# Mutating a minibinder against a halobacterial metal-binding protein

The surface to be covered on this target, a metal-binding protein from Halobacteria, runs along two helices. Leucines, a valine, an isoleucine and a tyrosine form a hydrophobic strip, bordered by glutamates and histidines. Our 91-residue minibinder lies across it mainly with its third and fourth helices. All structures and binding outcomes here are computed predictions, not measurements.

Target sequence: MRKKELVHTHALLREVTHYLIENEDMPAETIATYDALGVRPSSIHKSKRNHHEAIAALGDSIEWWLERAPAANVDRPVN

Starting binder: SIEEEKAEYERKAQGLYDAGKISEFTKQVVLNIISALVDKALSKRANGDYESVREMMSIIRFIMKFIFLVLEEGLPGANIILQMFANYAAP

Here is the predicted structure of the unmutated complex.
Amino acid sequence: MRKKELVHTHALLREVTHYLIENEDMPAETIATYDALGVRPSSIHKSKRNHHEAIAALGDSIEWWLERAPAANVDRPVN
Amino acid sequence: SIEEEKAEYERKAQGLYDAGKISEFTKQVVLNIISALVDKALSKRANGDYESVREMMSIIRFIMKFIFLVLEEGLPGANIILQMFANYAAP
């Protein structure tokens, strides 16, 4: 894939991450592995491999959090 | 194949609708996302760029797993998240 396509995918996962932290009670520390990489979507001079690693780290962390009984982390009204 | 995976995602979206878990509108949004994402992979295949097909399909599988988890778990912001994916998938 082209680097611009990977940066675009990376930006999507950052947008989703920010939404989950701000609105769905996902703890910011859920993405600590991602943060430690030091790679952001704006890091346009970093390699395709760096962006692949960042995408994988975000994806794994978000998936782990969603599968860990996210209903217990969300205050939902009874239907 | 790409076509087989597309059909699988379409069946799962229909299944959520049939089970009453999503509205018809939400089902149509998901089907549109599936079509737009799969079209990107089909375009790469048509160009003979099979490494890019492999990479794109890996991304599509993750996105679809994530969408279906969000919809099955009934997150309050599911439609907002779907809009982010719809914007991403748009040409």

Each round compares a variant with the parent sequence, the best design so far. Mutations are always in the binder.

## Round 1: E55L

Binder E55, in helix 3, rests against target M1 and hydrogen-bonds to its backbone and to target H52. Evaluated computationally, E55L hurts binding. Leucine still touches M1, but its side chain cannot form hydrogen bonds, which probably explains the loss.

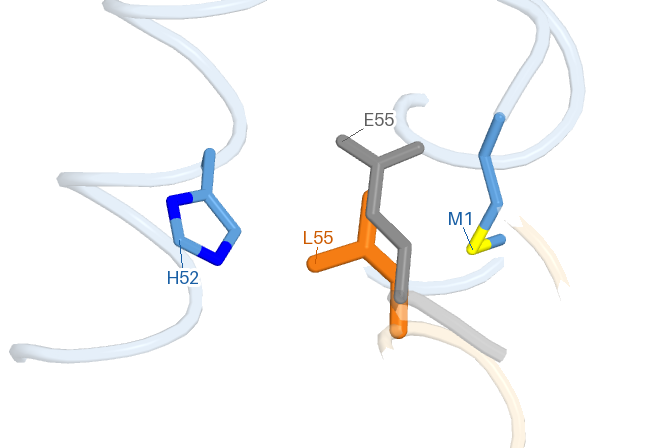
E55L beside target M1 and H52, with the old side chain gray, the new one orange and target residues blue. These views use one predicted model apiece and draw its polar contacts as dashes; the text counts only contacts that most of the models share.

## Round 2: I80M and Y88M

In helix 4, I80 contacts target Y19, while Y88 lies against target H8, T9 and L12 and hydrogen-bonds to T9. Of parent and variant, the better predicted binder is the parent, by far. The variant cannot be placed reliably on the target. Losing the tyrosine's ring and hydroxyl is a plausible cause, but neither mutation is tested alone.

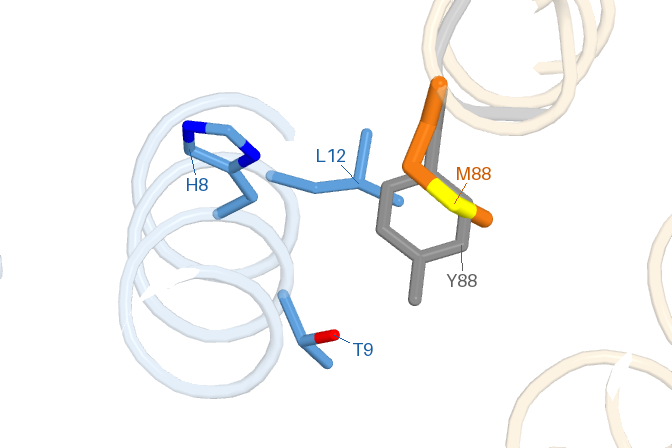
Y88M with target H8, T9 and L12.

## Round 3: E55V

We return to E55 and its hydrogen bonds to target M1 and H52. If valine is introduced, binding is expected to weaken. Like leucine, it keeps only the packing against M1, again suggesting that the polar contacts matter.

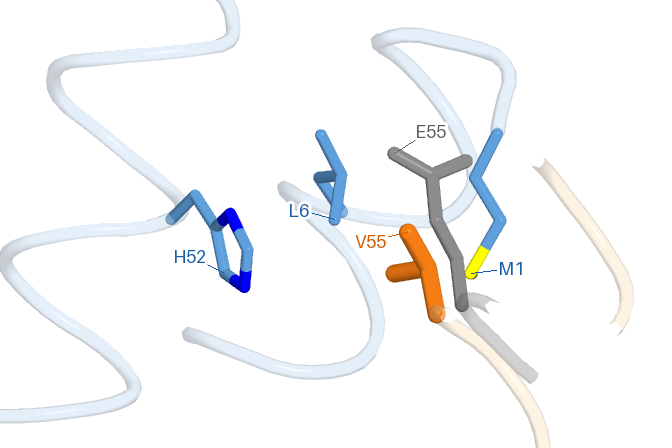
E55V with target M1, L6 and H52.

## Round 4: P76R and M84Y

Binder loop residue P76 grazes target E24, and M84, in helix 4, nestles against target E15, V16 and Y19. This variant may well bind far less tightly than the parent sequence, the prediction says. No dependable bound structure emerges, so contacts cannot explain why. A rigid ring may not fit where methionine does, or the loop may need proline's stiffness.

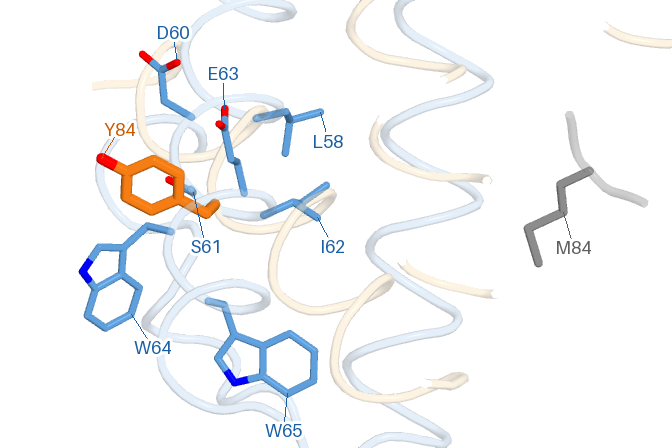
M84Y, with the variant laid onto the parent's pose, and target residues including L58, I62, W64 and W65.

## Round 5: E73K and P91Q

E73, at the end of helix 3, touches target P70, while the binder's terminal P91 has no lasting contact. Per the model, the pair probably boosts affinity greatly.

K73 lies against target E67 and A69, hydrogen-bonds to their backbones and pairs its own backbone with that of target A72. Q91 touches and hydrogen-bonds to target H8. Binder L69 and F85 also gain packing, on target L66 and V16 respectively. Lysine plausibly suits this acidic region better than glutamate, and glutamine offers an amide that proline lacks, though the credit cannot be divided. Both mutations are carried forward.

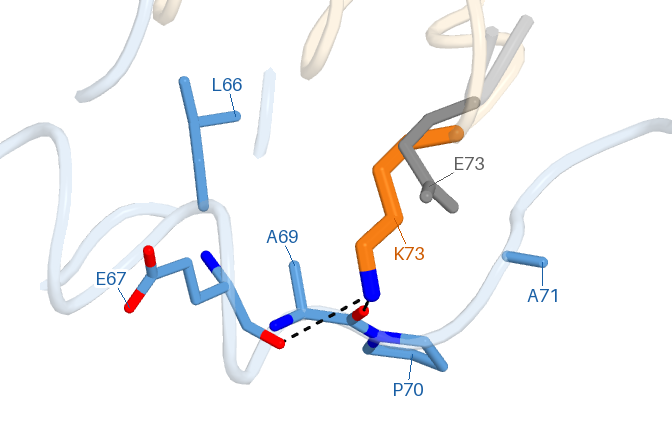
E73K with target L66, E67, A69, P70 and A71.

## Round 6: E55W and I81W

In the new parent sequence, E55 touches target M1 and bonds to its backbone, and I81, in helix 4, meets target Y19. Engineered in together, the tryptophans sharply loosen predicted binding.

Yet both reach further: W55 to target M1, L6, H52 and I55, and W81 to target Y19 and L20. The hydrogen bond to M1 disappears, as does the one from binder K73 to target E67, and binder L69 and V70 lose packing. The bulky rings may be unseating the far end of helix 3.

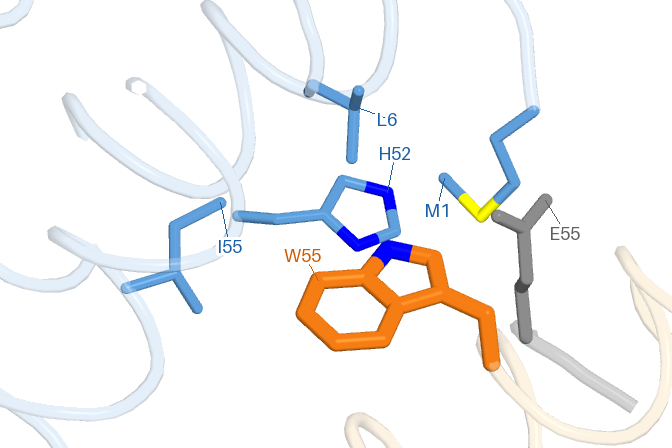
E55W with target M1, L6, H52 and I55.

## Round 7: F66I

Binder F66, in helix 3, sits on target V16, I62 and L66. When binding is modelled, F66I helps. Isoleucine keeps the latter two contacts. Binder F62 trades target L13 for A56 and D60, and binder E55 adds packing on target H52. The smaller, branched side chain may let the helix settle more comfortably. This variant becomes the parent sequence.

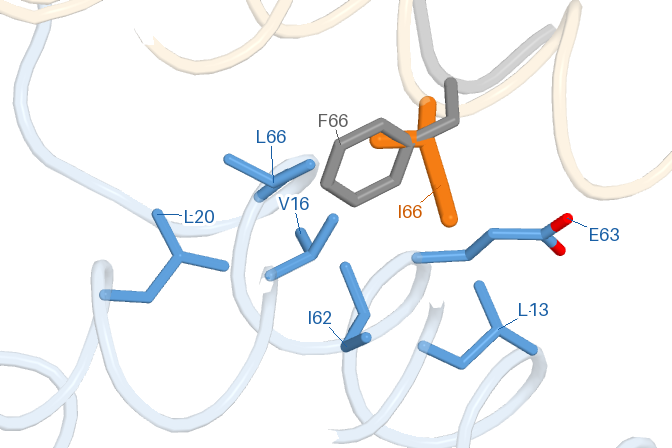
F66I with target residues including V16, I62 and L66.

## Round 8: I66M and A78I

Binder I66 contacts target I62 and L66, and A78, in helix 4, touches V78 in the target's tail. Between parent and variant, the prediction favors the parent.

M66 meets target L13 and I62 but leaves L66, and I78 has no stable partner. Binder K21, S23 and T26 lose their hydrogen bonds to the backbone of target V78. Isoleucine may crowd out the tail, although methionine could share the blame.

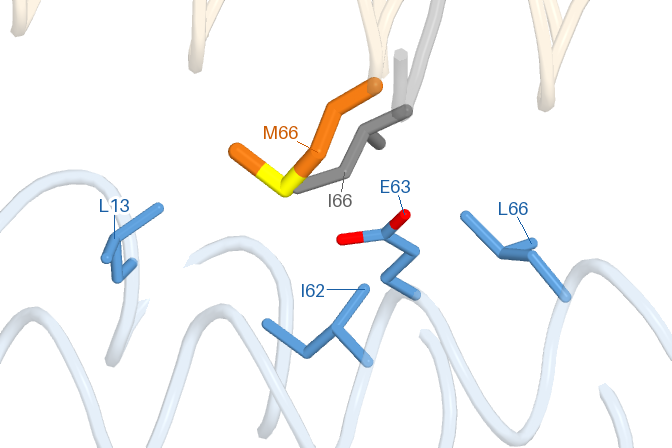
I66M with target L13, I62, E63 and L66.

## Round 9: F25L

F25, in helix 2, only brushes target N79. If leucine replaces it, predicted binding stays about the same. Leucine makes no persistent contact, so the ring probably contributes little. Ties like this leave the parent sequence unchanged.

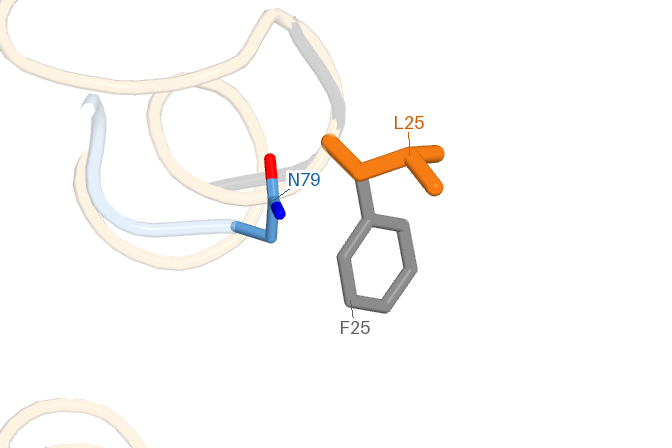
F25L with target N79.

## Round 10: I22F

Binder loop residue I22 lightly touches target P77 and V78. Taken alone, I22F is predicted to bind about as tightly as the parent. The ring packs against V78, but binder T26 loses its bond to that residue's backbone, so the effects may cancel.

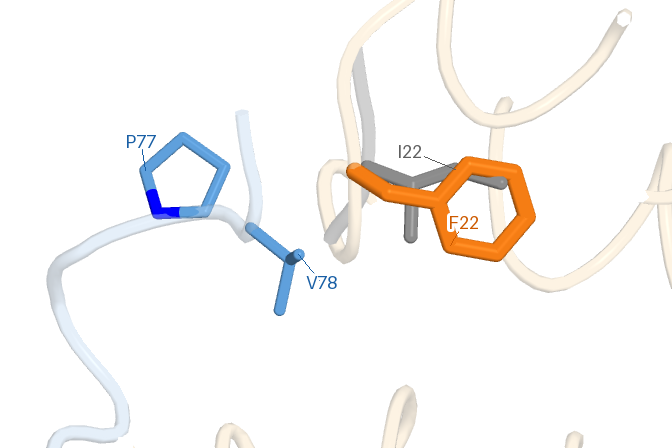
I22F with target P77 and V78.

## Round 11: I22M and F25W

Binder I22 and F25 skim the target's tail from P77 to N79. According to the model, mutating both probably does not alter affinity. Neither new side chain holds a contact, and binder K21 and T26 lose hydrogen bonds to the tail. Those bonds may therefore be worth little, which cautions against blaming round 8 on them alone.

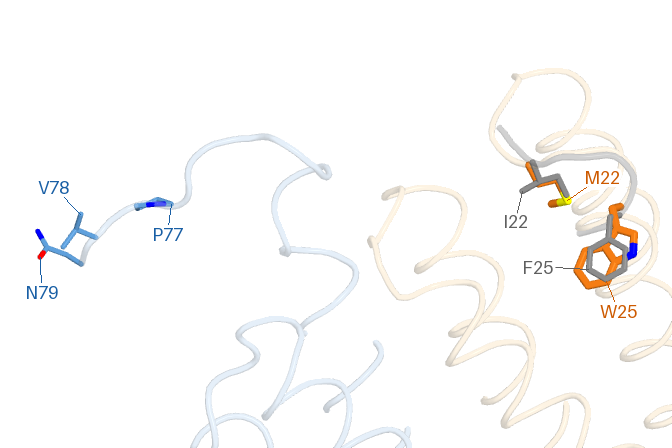
I22M and F25W with target P77, V78 and N79.

## Round 12: F62H and K65R

In helix 3, F62 covers target A56, G59 and D60, and K65 leans on target E63. Built into the parent sequence, the mutations preserve predicted binding. H62 touches G59 and hydrogen-bonds to E63, while R65 lies along E63 and forms a salt bridge with target E67. These polar gains may offset reduced packing and the lost bond between binder E55 and target H52.

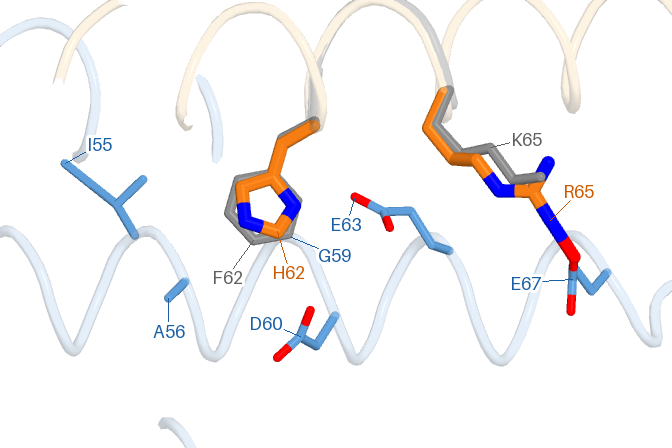
F62H and K65R with target residues including A56, G59, D60, E63 and E67.

## Round 13: I66V and I81Y

Binder I66 rests on target I62 and L66, and binder I81 on target Y19 and L20. In the computed evaluation, the pair neither helps nor hurts binding. Tyrosine keeps the same partners, while valine retains only L66. Binder F62 shifts from target A56 and D60 toward L13 and I62, perhaps compensating for the smaller valine.

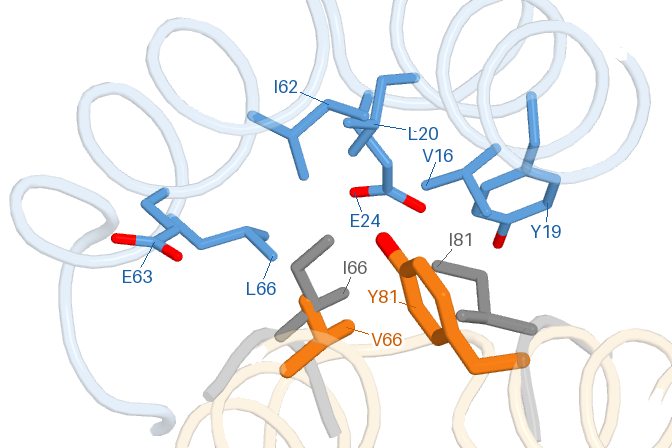
I66V and I81Y with target residues including Y19, L20, I62 and L66.

## Round 14: F62I and I80T

Binder F62 lies over target A56, G59 and D60, and binder I80 meets target Y19. Of parent and variant, neither is the better predicted binder. Threonine still reaches Y19, but the new isoleucine makes only glancing contacts. Binder E55 loses its bond to target H52, and binder I66 leaves target L66. The contacts do not explain why these losses are tolerated.

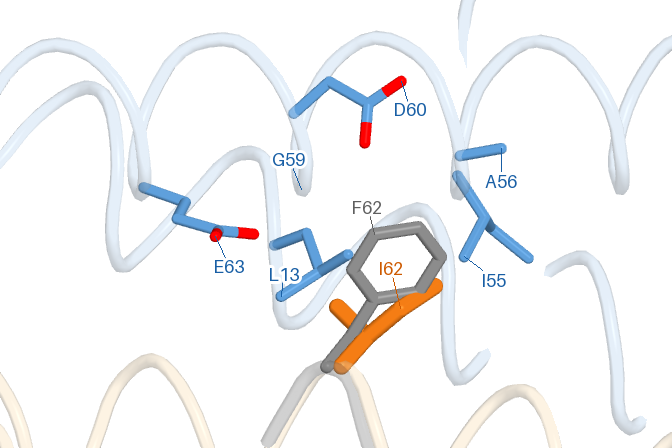
F62I with target residues including L13, I55, A56 and G59.

## Round 15: G77V

G77, in the loop before helix 4, hydrogen-bonds through its backbone to target E24. With valine introduced, binding is expected to stay about the same. The bond survives and valine adds packing on target N23 and E24. Other contacts shift, with binder L75 leaving target L66 and binder I81 leaving target Y19, so gains and losses may balance.

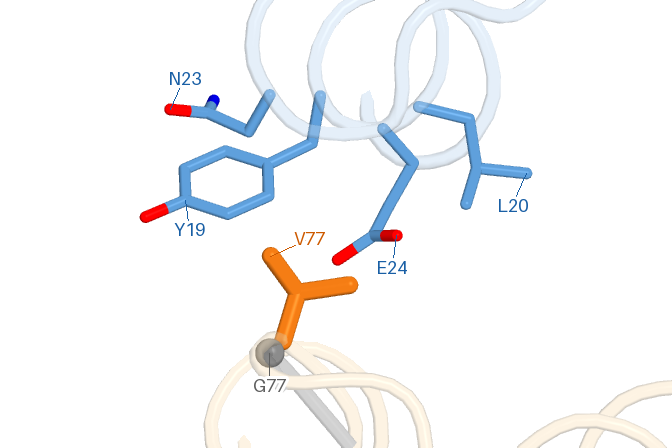
G77V with target Y19, L20, N23 and E24.

## Round 16: T26F

T26, in helix 2, hydrogen-bonds to the backbones of target V78 and N79. On its own, T26F may well bind as tightly as the parent, the model suggests. The ring lies against the same residues, so packing apparently substitutes for hydrogen bonding.

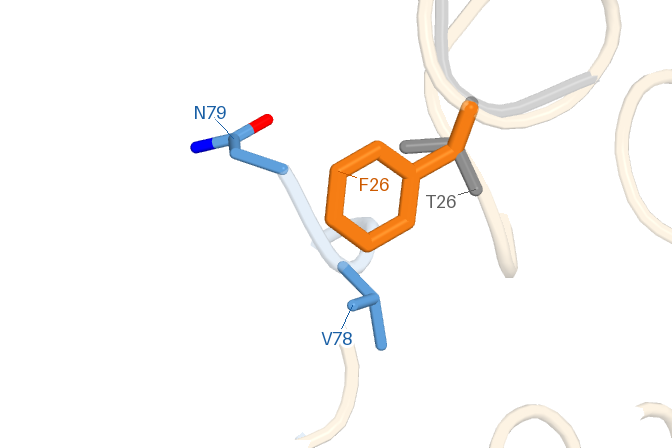
T26F with target V78 and N79.

## The design with F66I, E73K and P91Q

The best design overall is the round 7 variant, predicted to bind far better than the start, with a confidently modelled interface.

Final binder: SIEEEKAEYERKAQGLYDAGKISEFTKQVVLNIISALVDKALSKRANGDYESVREMMSIIRFIMKIIFLVLEKGLPGANIILQMFANYAAQ

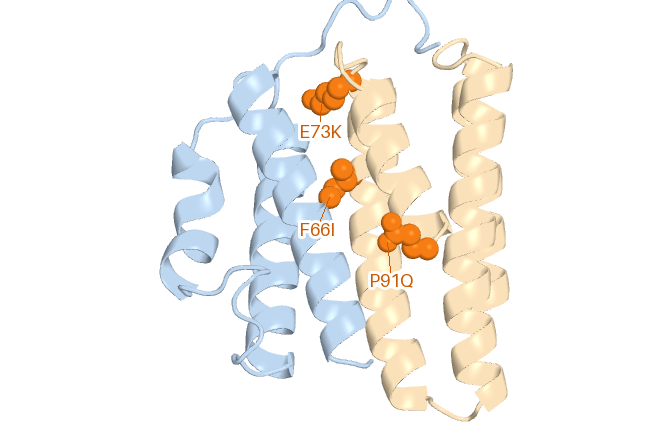
The whole final complex, with the target pale blue, the binder pale orange and side chains that differ from the start as orange spheres.

## What this target wants

The predictions favor a hydrophobic center with polar anchors at its ends. Binder I81, M84, F85 and Y88 cover the target's first helix, and M84 and Y88 are best kept, although each is replaced only alongside another mutation. At binder position 66, isoleucine is favored over phenylalanine, and valine is tolerated in combination with I81Y.

For anchors, the predictions favor glutamate at 55, bonding to the backbone of target M1, and the pair K73 and Q91, reaching the backbone around target E67 and target H8 respectively. Binder positions 22, 25, 26, 62, 65 and 77 accept the substitutions tried without predicted gain. The changes to avoid are hydrophobic residues at 55, especially tryptophan paired with another at 81, and I66M combined with A78I.